Mutations in a nanobody designed against phosphocarrier protein HPr

The target is HPr from Bacillota, a small phosphocarrier protein of the bacterial sugar phosphotransferase system. The site considered here is mostly helical, with nonpolar side chains interspersed with serines and lysines. All binding effects, structures and contacts below are computed predictions, not experimental measurements.

Target sequence: MVSQKVRVKNPSGLHLRPAGVLCSTALQFKCRVRFTFREATVNAKSVLSVLGACVKEGDEITFECEGEDEDQALATMVKAVEEGLGEEQKN

Starting nanobody sequence: QLQLVESGGGLVQAGGSLRLSCTASGSAGDMGWFRQGPGKEREFVAYIKKDGSSAYYADSVKGRFTISRDNAKNTLYLQMNSLKSEDTAVYYCAAEPESTLLHLVWGKGTRVTVSS

Numbering is sequential along each chain, not by an antibody scheme. Residues belong to the binder unless assigned to HPr, and CDR1 to CDR3 are its variable loops. Each mutant is compared with its parent, the best design at that point. The starting design has no reliable placement on HPr.

1. The CDR3 mutation p.Thr100Asn leaves predicted binding about the same. One small polar side chain replaces another, and neither version docks reliably enough to assign contacts. The parent is retained.

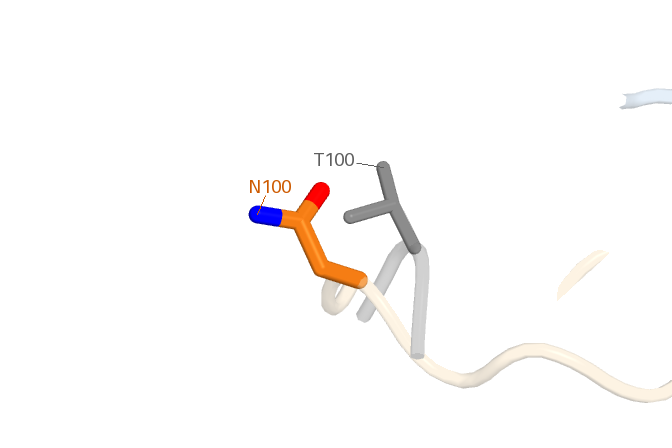
Overlay of p.Thr100Asn, with the old side chain gray and the new one orange; HPr residues, blue in close-ups, are too distant to appear here. Only one of the repeated predictions is pictured each time, with dashes for its possible hydrogen bonds; a bond that most other predictions lack is treated as absent in the text.

2. Combining p.Tyr47Phe, at the start of CDR2, with p.Glu96Ser in CDR3 makes little difference to predicted binding. Position 47 loses a hydroxyl but keeps its ring, and position 96 loses its charge. Placement remains uncertain, and neither mutation is kept.

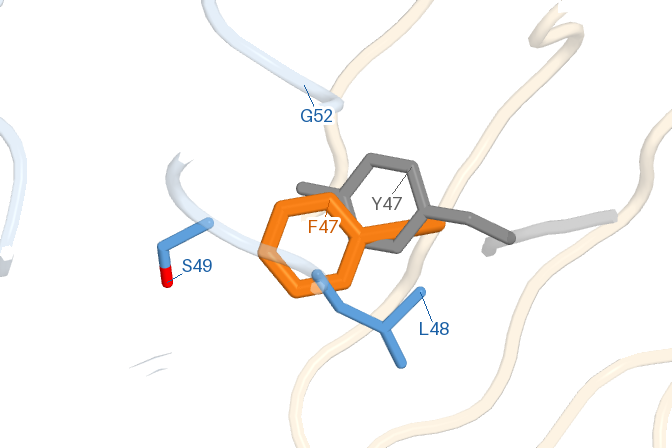
The p.Tyr47Phe site with HPr Leu48, Ser49 and Gly52.

3. The mutant carrying p.Met31Asp and p.Gly32Met, at the end of CDR1, is predicted to bind worse and is dropped. Added charge and bulk near the nanobody core may disturb the loop, but there are no dependable contacts to explain the result.

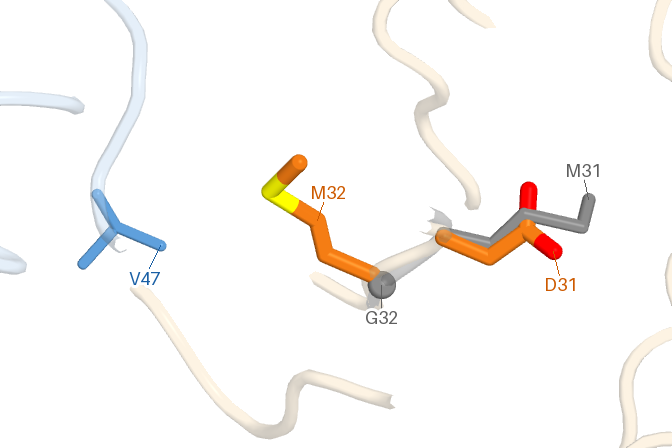
Overlay of p.Met31Asp and p.Gly32Met with HPr Val47.

4. With p.Lys50Trp in CDR2 and p.Leu102Ala in CDR3, predicted binding is essentially unchanged. Exchanging a charge for an aromatic ring while trimming a leucine leaves the orientation unresolved, and the parent stands.

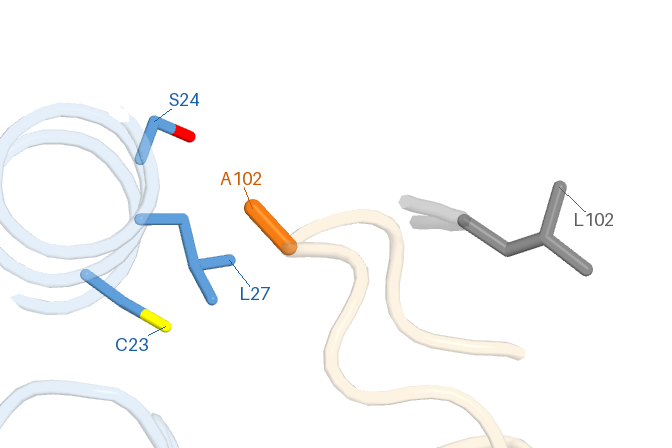
Overlay of p.Leu102Ala with HPr Cys23, Ser24 and Leu27.

5. The pair p.Tyr56Trp, at the end of CDR2, and p.Glu96Trp gives a mutant predicted to bind more weakly. The large rings bring no well-defined complex, so the cause is unclear. The starting design remains the parent.

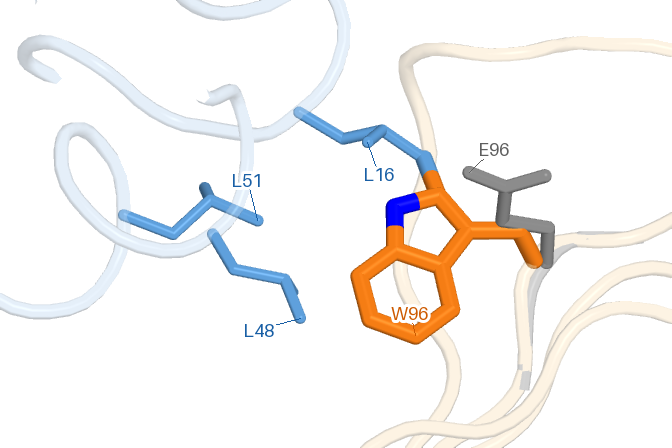
Overlay of p.Glu96Trp with HPr Leu16, Leu48 and Leu51.

6. The mutant with p.Tyr47Thr and the CDR3 mutation p.Ser99Glu is predicted to bind better and becomes the parent. A defined complex emerges, in which Thr47 rests against HPr Leu48 while Glu99 has no consistent partner. A short side chain at 47 may let that leucine approach more closely than a ring allows, although the two mutations are not tested separately.

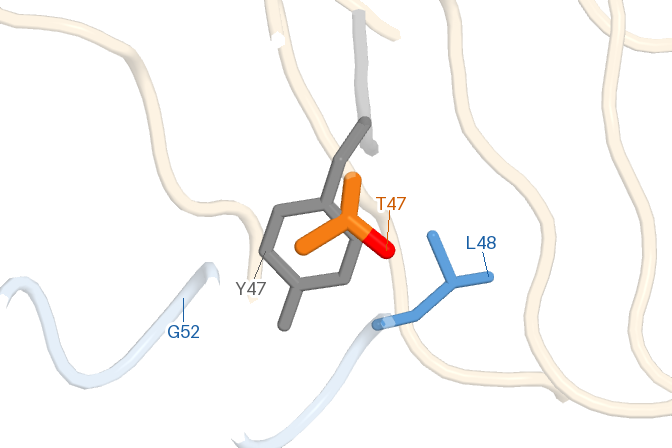
The p.Tyr47Thr site with HPr Leu48 and Gly52.

7. Introduced alone, p.Leu102Ala yields a nanobody predicted to bind more tightly, and it is carried forward. Leu102 lies against HPr Leu27, whereas Ala102 lightly brushes HPr Cys23, Ser24, Leu27 and Val47. The methyl group probably lets CDR3 settle closer to the helices. The same mutation brings no gain in mutant 4, which has a different parent and an accompanying mutation, so its value appears to depend on context.

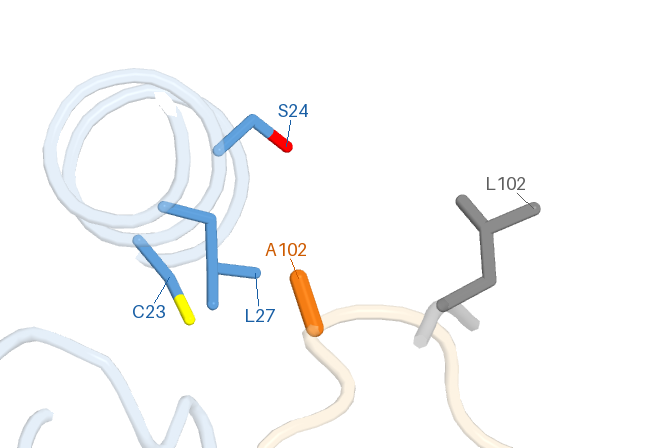
Overlay of p.Leu102Ala beside HPr Cys23, Ser24 and Leu27.

8. With p.Gly32Val and p.Thr100Val, the nanobody is predicted to bind far worse, and both are discarded. In the parent, Gly32 grazes HPr Leu48 and Thr100 grazes HPr Leu27 and Lys45; the mutant no longer docks reliably. A side chain at 32 may take the space that HPr Leu48 needs, though losing the Thr100 hydroxyl could also matter.

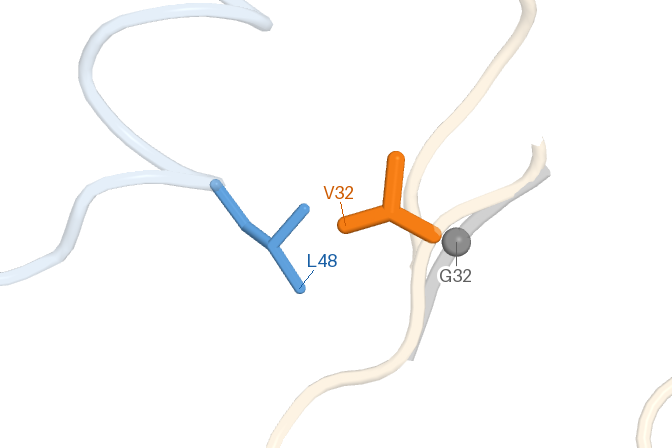
Overlay of p.Gly32Val with HPr Leu48.

9. The mutant combining p.Thr47Ala with p.Leu104Tyr in CDR3 is predicted to bind much more weakly and is not kept. Thr47 and Leu104 both meet HPr Leu48, and Leu104 also meets HPr Val47, but the mutant has no dependable placement. Shrinking one side of this nonpolar cradle while enlarging another plausibly spoils the fit.

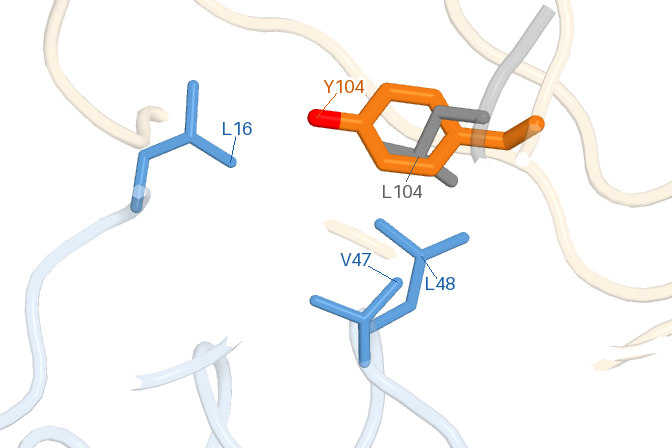
Overlay of p.Leu104Tyr with HPr Leu16, Val47 and Leu48.

10. Together, p.Tyr56Leu and the CDR3 mutation p.Leu101Phe worsen predicted binding, so the parent stays. The Tyr56 ring lies on HPr Gly52, whereas Leu56 only skims HPr Ser49. Position 101 goes from light contact with HPr Leu27 and Lys45 to firmer packing on that leucine, and Glu96 gains packing against HPr Val47. These gains may not offset losing a ring over the backbone that glycine leaves exposed.

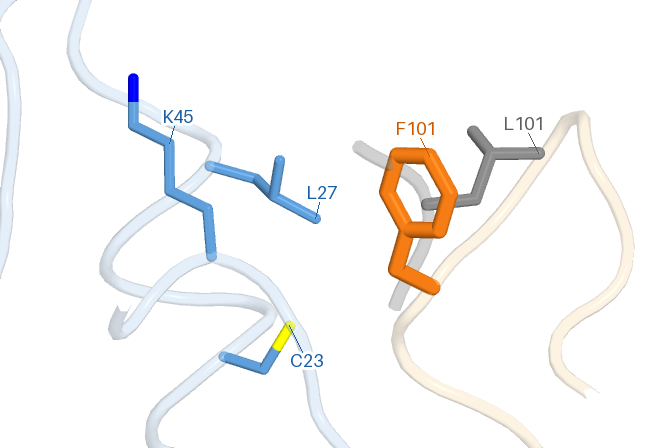
The p.Leu101Phe site with HPr Cys23, Leu27 and Lys45.

11. The mutant bearing p.Glu96Tyr and p.Ala102Val is predicted to bind far worse and is dropped. Glu96 hydrogen-bonds to HPr Ser46 and to the backbone of HPr Val47 and Leu48, while packing against HPr Ser46 and Leu48. Tyrosine cannot accept several hydrogen bonds as a carboxylate does, which may explain why the defined complex disappears. Valine could also crowd the surface that Ala102 only brushes.

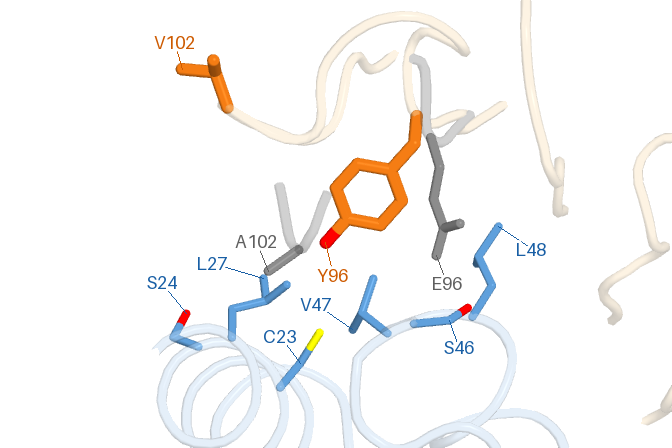
Overlay of p.Glu96Tyr and p.Ala102Val with HPr Cys23, Ser24, Leu27, Ser46, Val47 and Leu48.

12. The CDR3 pair p.Pro97Arg and p.Thr100Asn gives a mutant predicted to bind better, which becomes the parent. Neither residue at 97 engages HPr consistently, and Asn100 keeps a faint contact with HPr Leu27 but not HPr Lys45. Nearby, Leu101 gains packing on HPr Ser46 and a backbone-to-backbone hydrogen bond with HPr Val47, while Ala102 settles against HPr Leu27. The benefit therefore seems indirect, perhaps arising from a change in loop shape.

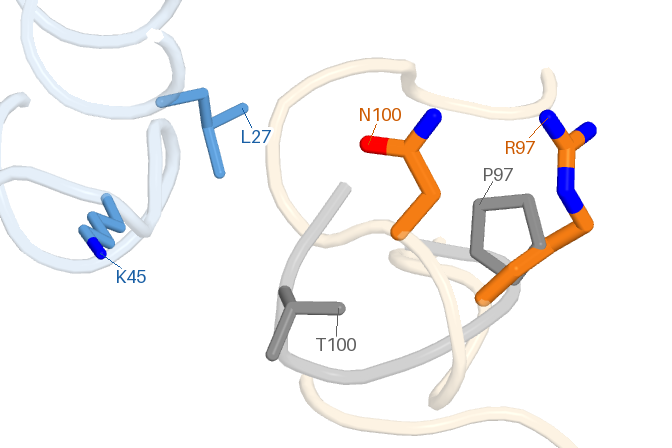
The p.Pro97Arg and p.Thr100Asn sites with HPr Leu27 and Lys45.

13. With p.Gly32Lys and p.Asn100Ser, the nanobody is predicted to bind much more weakly, and neither is kept. The light contacts of Gly32 with HPr Leu48 and of Asn100 with HPr Leu27 give way to an unresolved complex. Crowding at 32 would also fit mutants 3 and 8, although each carries a second mutation.

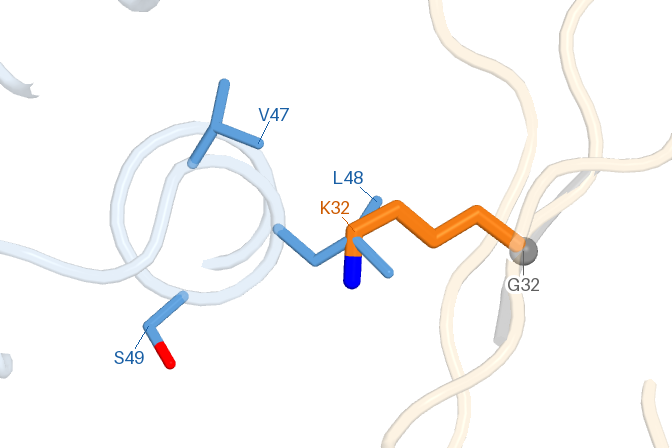
Overlay of p.Gly32Lys with HPr Val47, Leu48 and Ser49.

14. The mutant with p.Asp30Asn in CDR1 and p.Lys50Trp is predicted to bind more tightly and becomes the parent. Asp30 only skims HPr Leu48 and Ser49, whereas Asn30 hydrogen-bonds to HPr Ser46 and packs against HPr Leu48. A neutral amide may suit this spot because Glu96 already brings a negative charge there. Position 50 has no lasting contact in either form, though an indirect contribution is possible. Elsewhere, Glu96, Leu101 and Ala102 gain packing on HPr Ser46, Lys45 and Ser24, respectively. The Glu41 salt bridge to HPr Arg17 is lost, as is the packing of Arg42 on HPr Leu16 and of Ala102 on HPr Leu27.

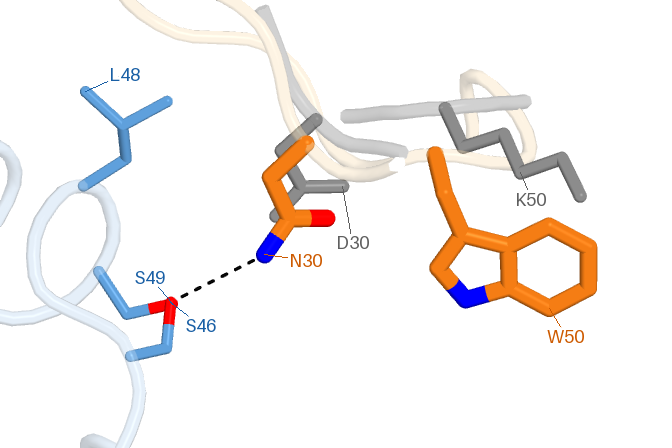
The p.Asp30Asn and p.Lys50Trp sites with HPr Ser46, Leu48 and Ser49.

15. Adding p.Ser53Thr in CDR2 and p.His103Glu in CDR3 improves predicted binding, and both are carried forward. Position 53 has no consistent HPr partner before or after. Glu103 gives up the histidine's faint contacts with HPr Ser24 and Val47, and Leu101 stops packing on HPr Lys45. The contacts do not account for this gain.

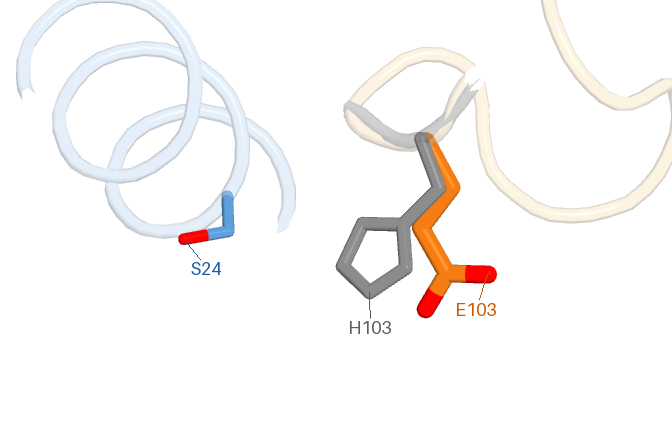
The p.His103Glu site with HPr Ser24.

16. The mutant carrying p.Asn100Gly and p.Leu104Tyr is predicted to bind far worse and is discarded. In the parent, Asn100 grazes HPr Leu27 and Leu104 fits against HPr Val47 and Leu48; the mutant cannot be placed reliably. Glycine may loosen the loop, but the parallel with mutant 9 suggests that tyrosine is too bulky or polar at 104.

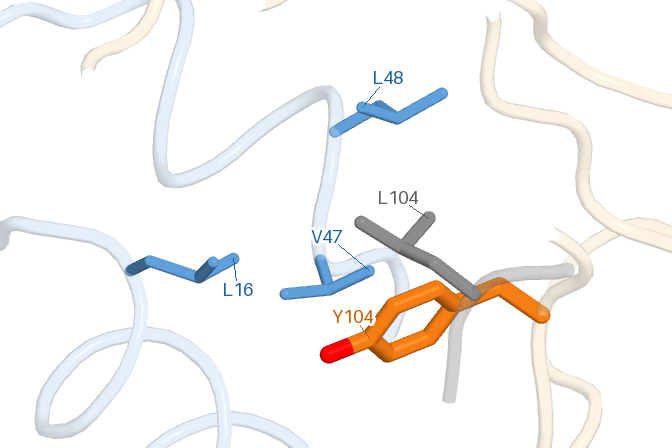
Overlay of p.Leu104Tyr beside HPr Leu16, Val47 and Leu48.

17. With the reversion p.Thr47Tyr and p.Ala102Pro, the nanobody is predicted to bind much more weakly, and the parent is retained. Tyr47 reaches HPr Ser49 as well as HPr Leu48, while Pro102 keeps the packing on HPr Ser24 but not HPr Cys23. Asn30, Phe44 and Tyr56 lose their packing on HPr Leu48, Cys54 and Gly52, respectively. The restored ring may wedge the surfaces apart, and proline may distort CDR3.

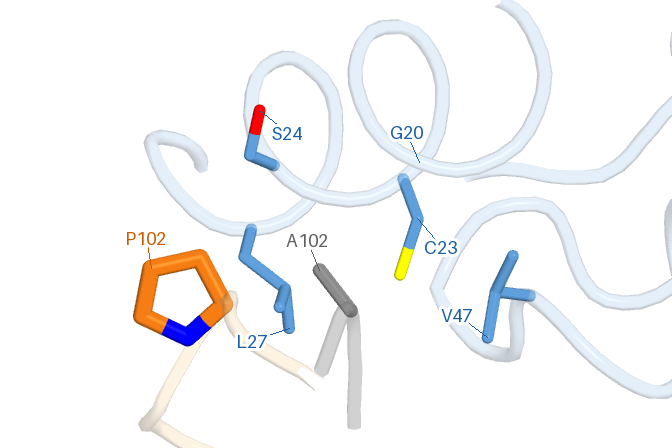
The p.Ala102Pro site with HPr Gly20, Cys23, Ser24, Leu27 and Val47.

The best design overall is mutant 15, which has a confidently modelled interface and is predicted to bind far better than the start. It carries p.Asp30Asn, p.Tyr47Thr, p.Lys50Trp, p.Ser53Thr, p.Pro97Arg, p.Ser99Glu, p.Thr100Asn, p.Leu102Ala and p.His103Glu.

Final sequence: QLQLVESGGGLVQAGGSLRLSCTASGSAGNMGWFRQGPGKEREFVATIKWDGTSAYYADSVKGRFTISRDNAKNTLYLQMNSLKSEDTAVYYCAAEREENLAELVWGKGTRVTVSS

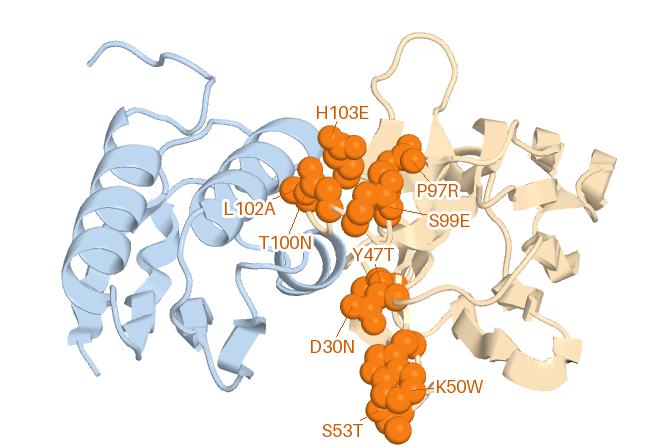
The final complex, with HPr pale blue, the nanobody pale orange and side chains that differ from the start as orange spheres.

The predictions favor a binder that closely surrounds HPr Leu48, here with Asn30, Phe34, Thr47, Glu96 and Leu104, while satisfying the polar groups beside it. That means a carboxylate at 96 for HPr Ser46 and the adjoining backbone, a neutral amide at 30, and a CDR3 shape that bonds the Leu101 backbone to HPr Val47. Aromatic residues cover the neighboring surface: Phe34 and Trp106 meet HPr Leu16, Phe44 meets HPr Leu51, Gly52 and Cys54, and Tyr56 meets HPr Gly52. Asp59 adds a salt bridge to HPr Lys56.

The predictions also favor small residues where the surfaces approach, namely glycine at 32, threonine at 47 and alanine at 102, although only the last is tested in isolation. They argue against bulk at 32, aromatic rings at 47, 96 or 104, and removal of the ring at 56.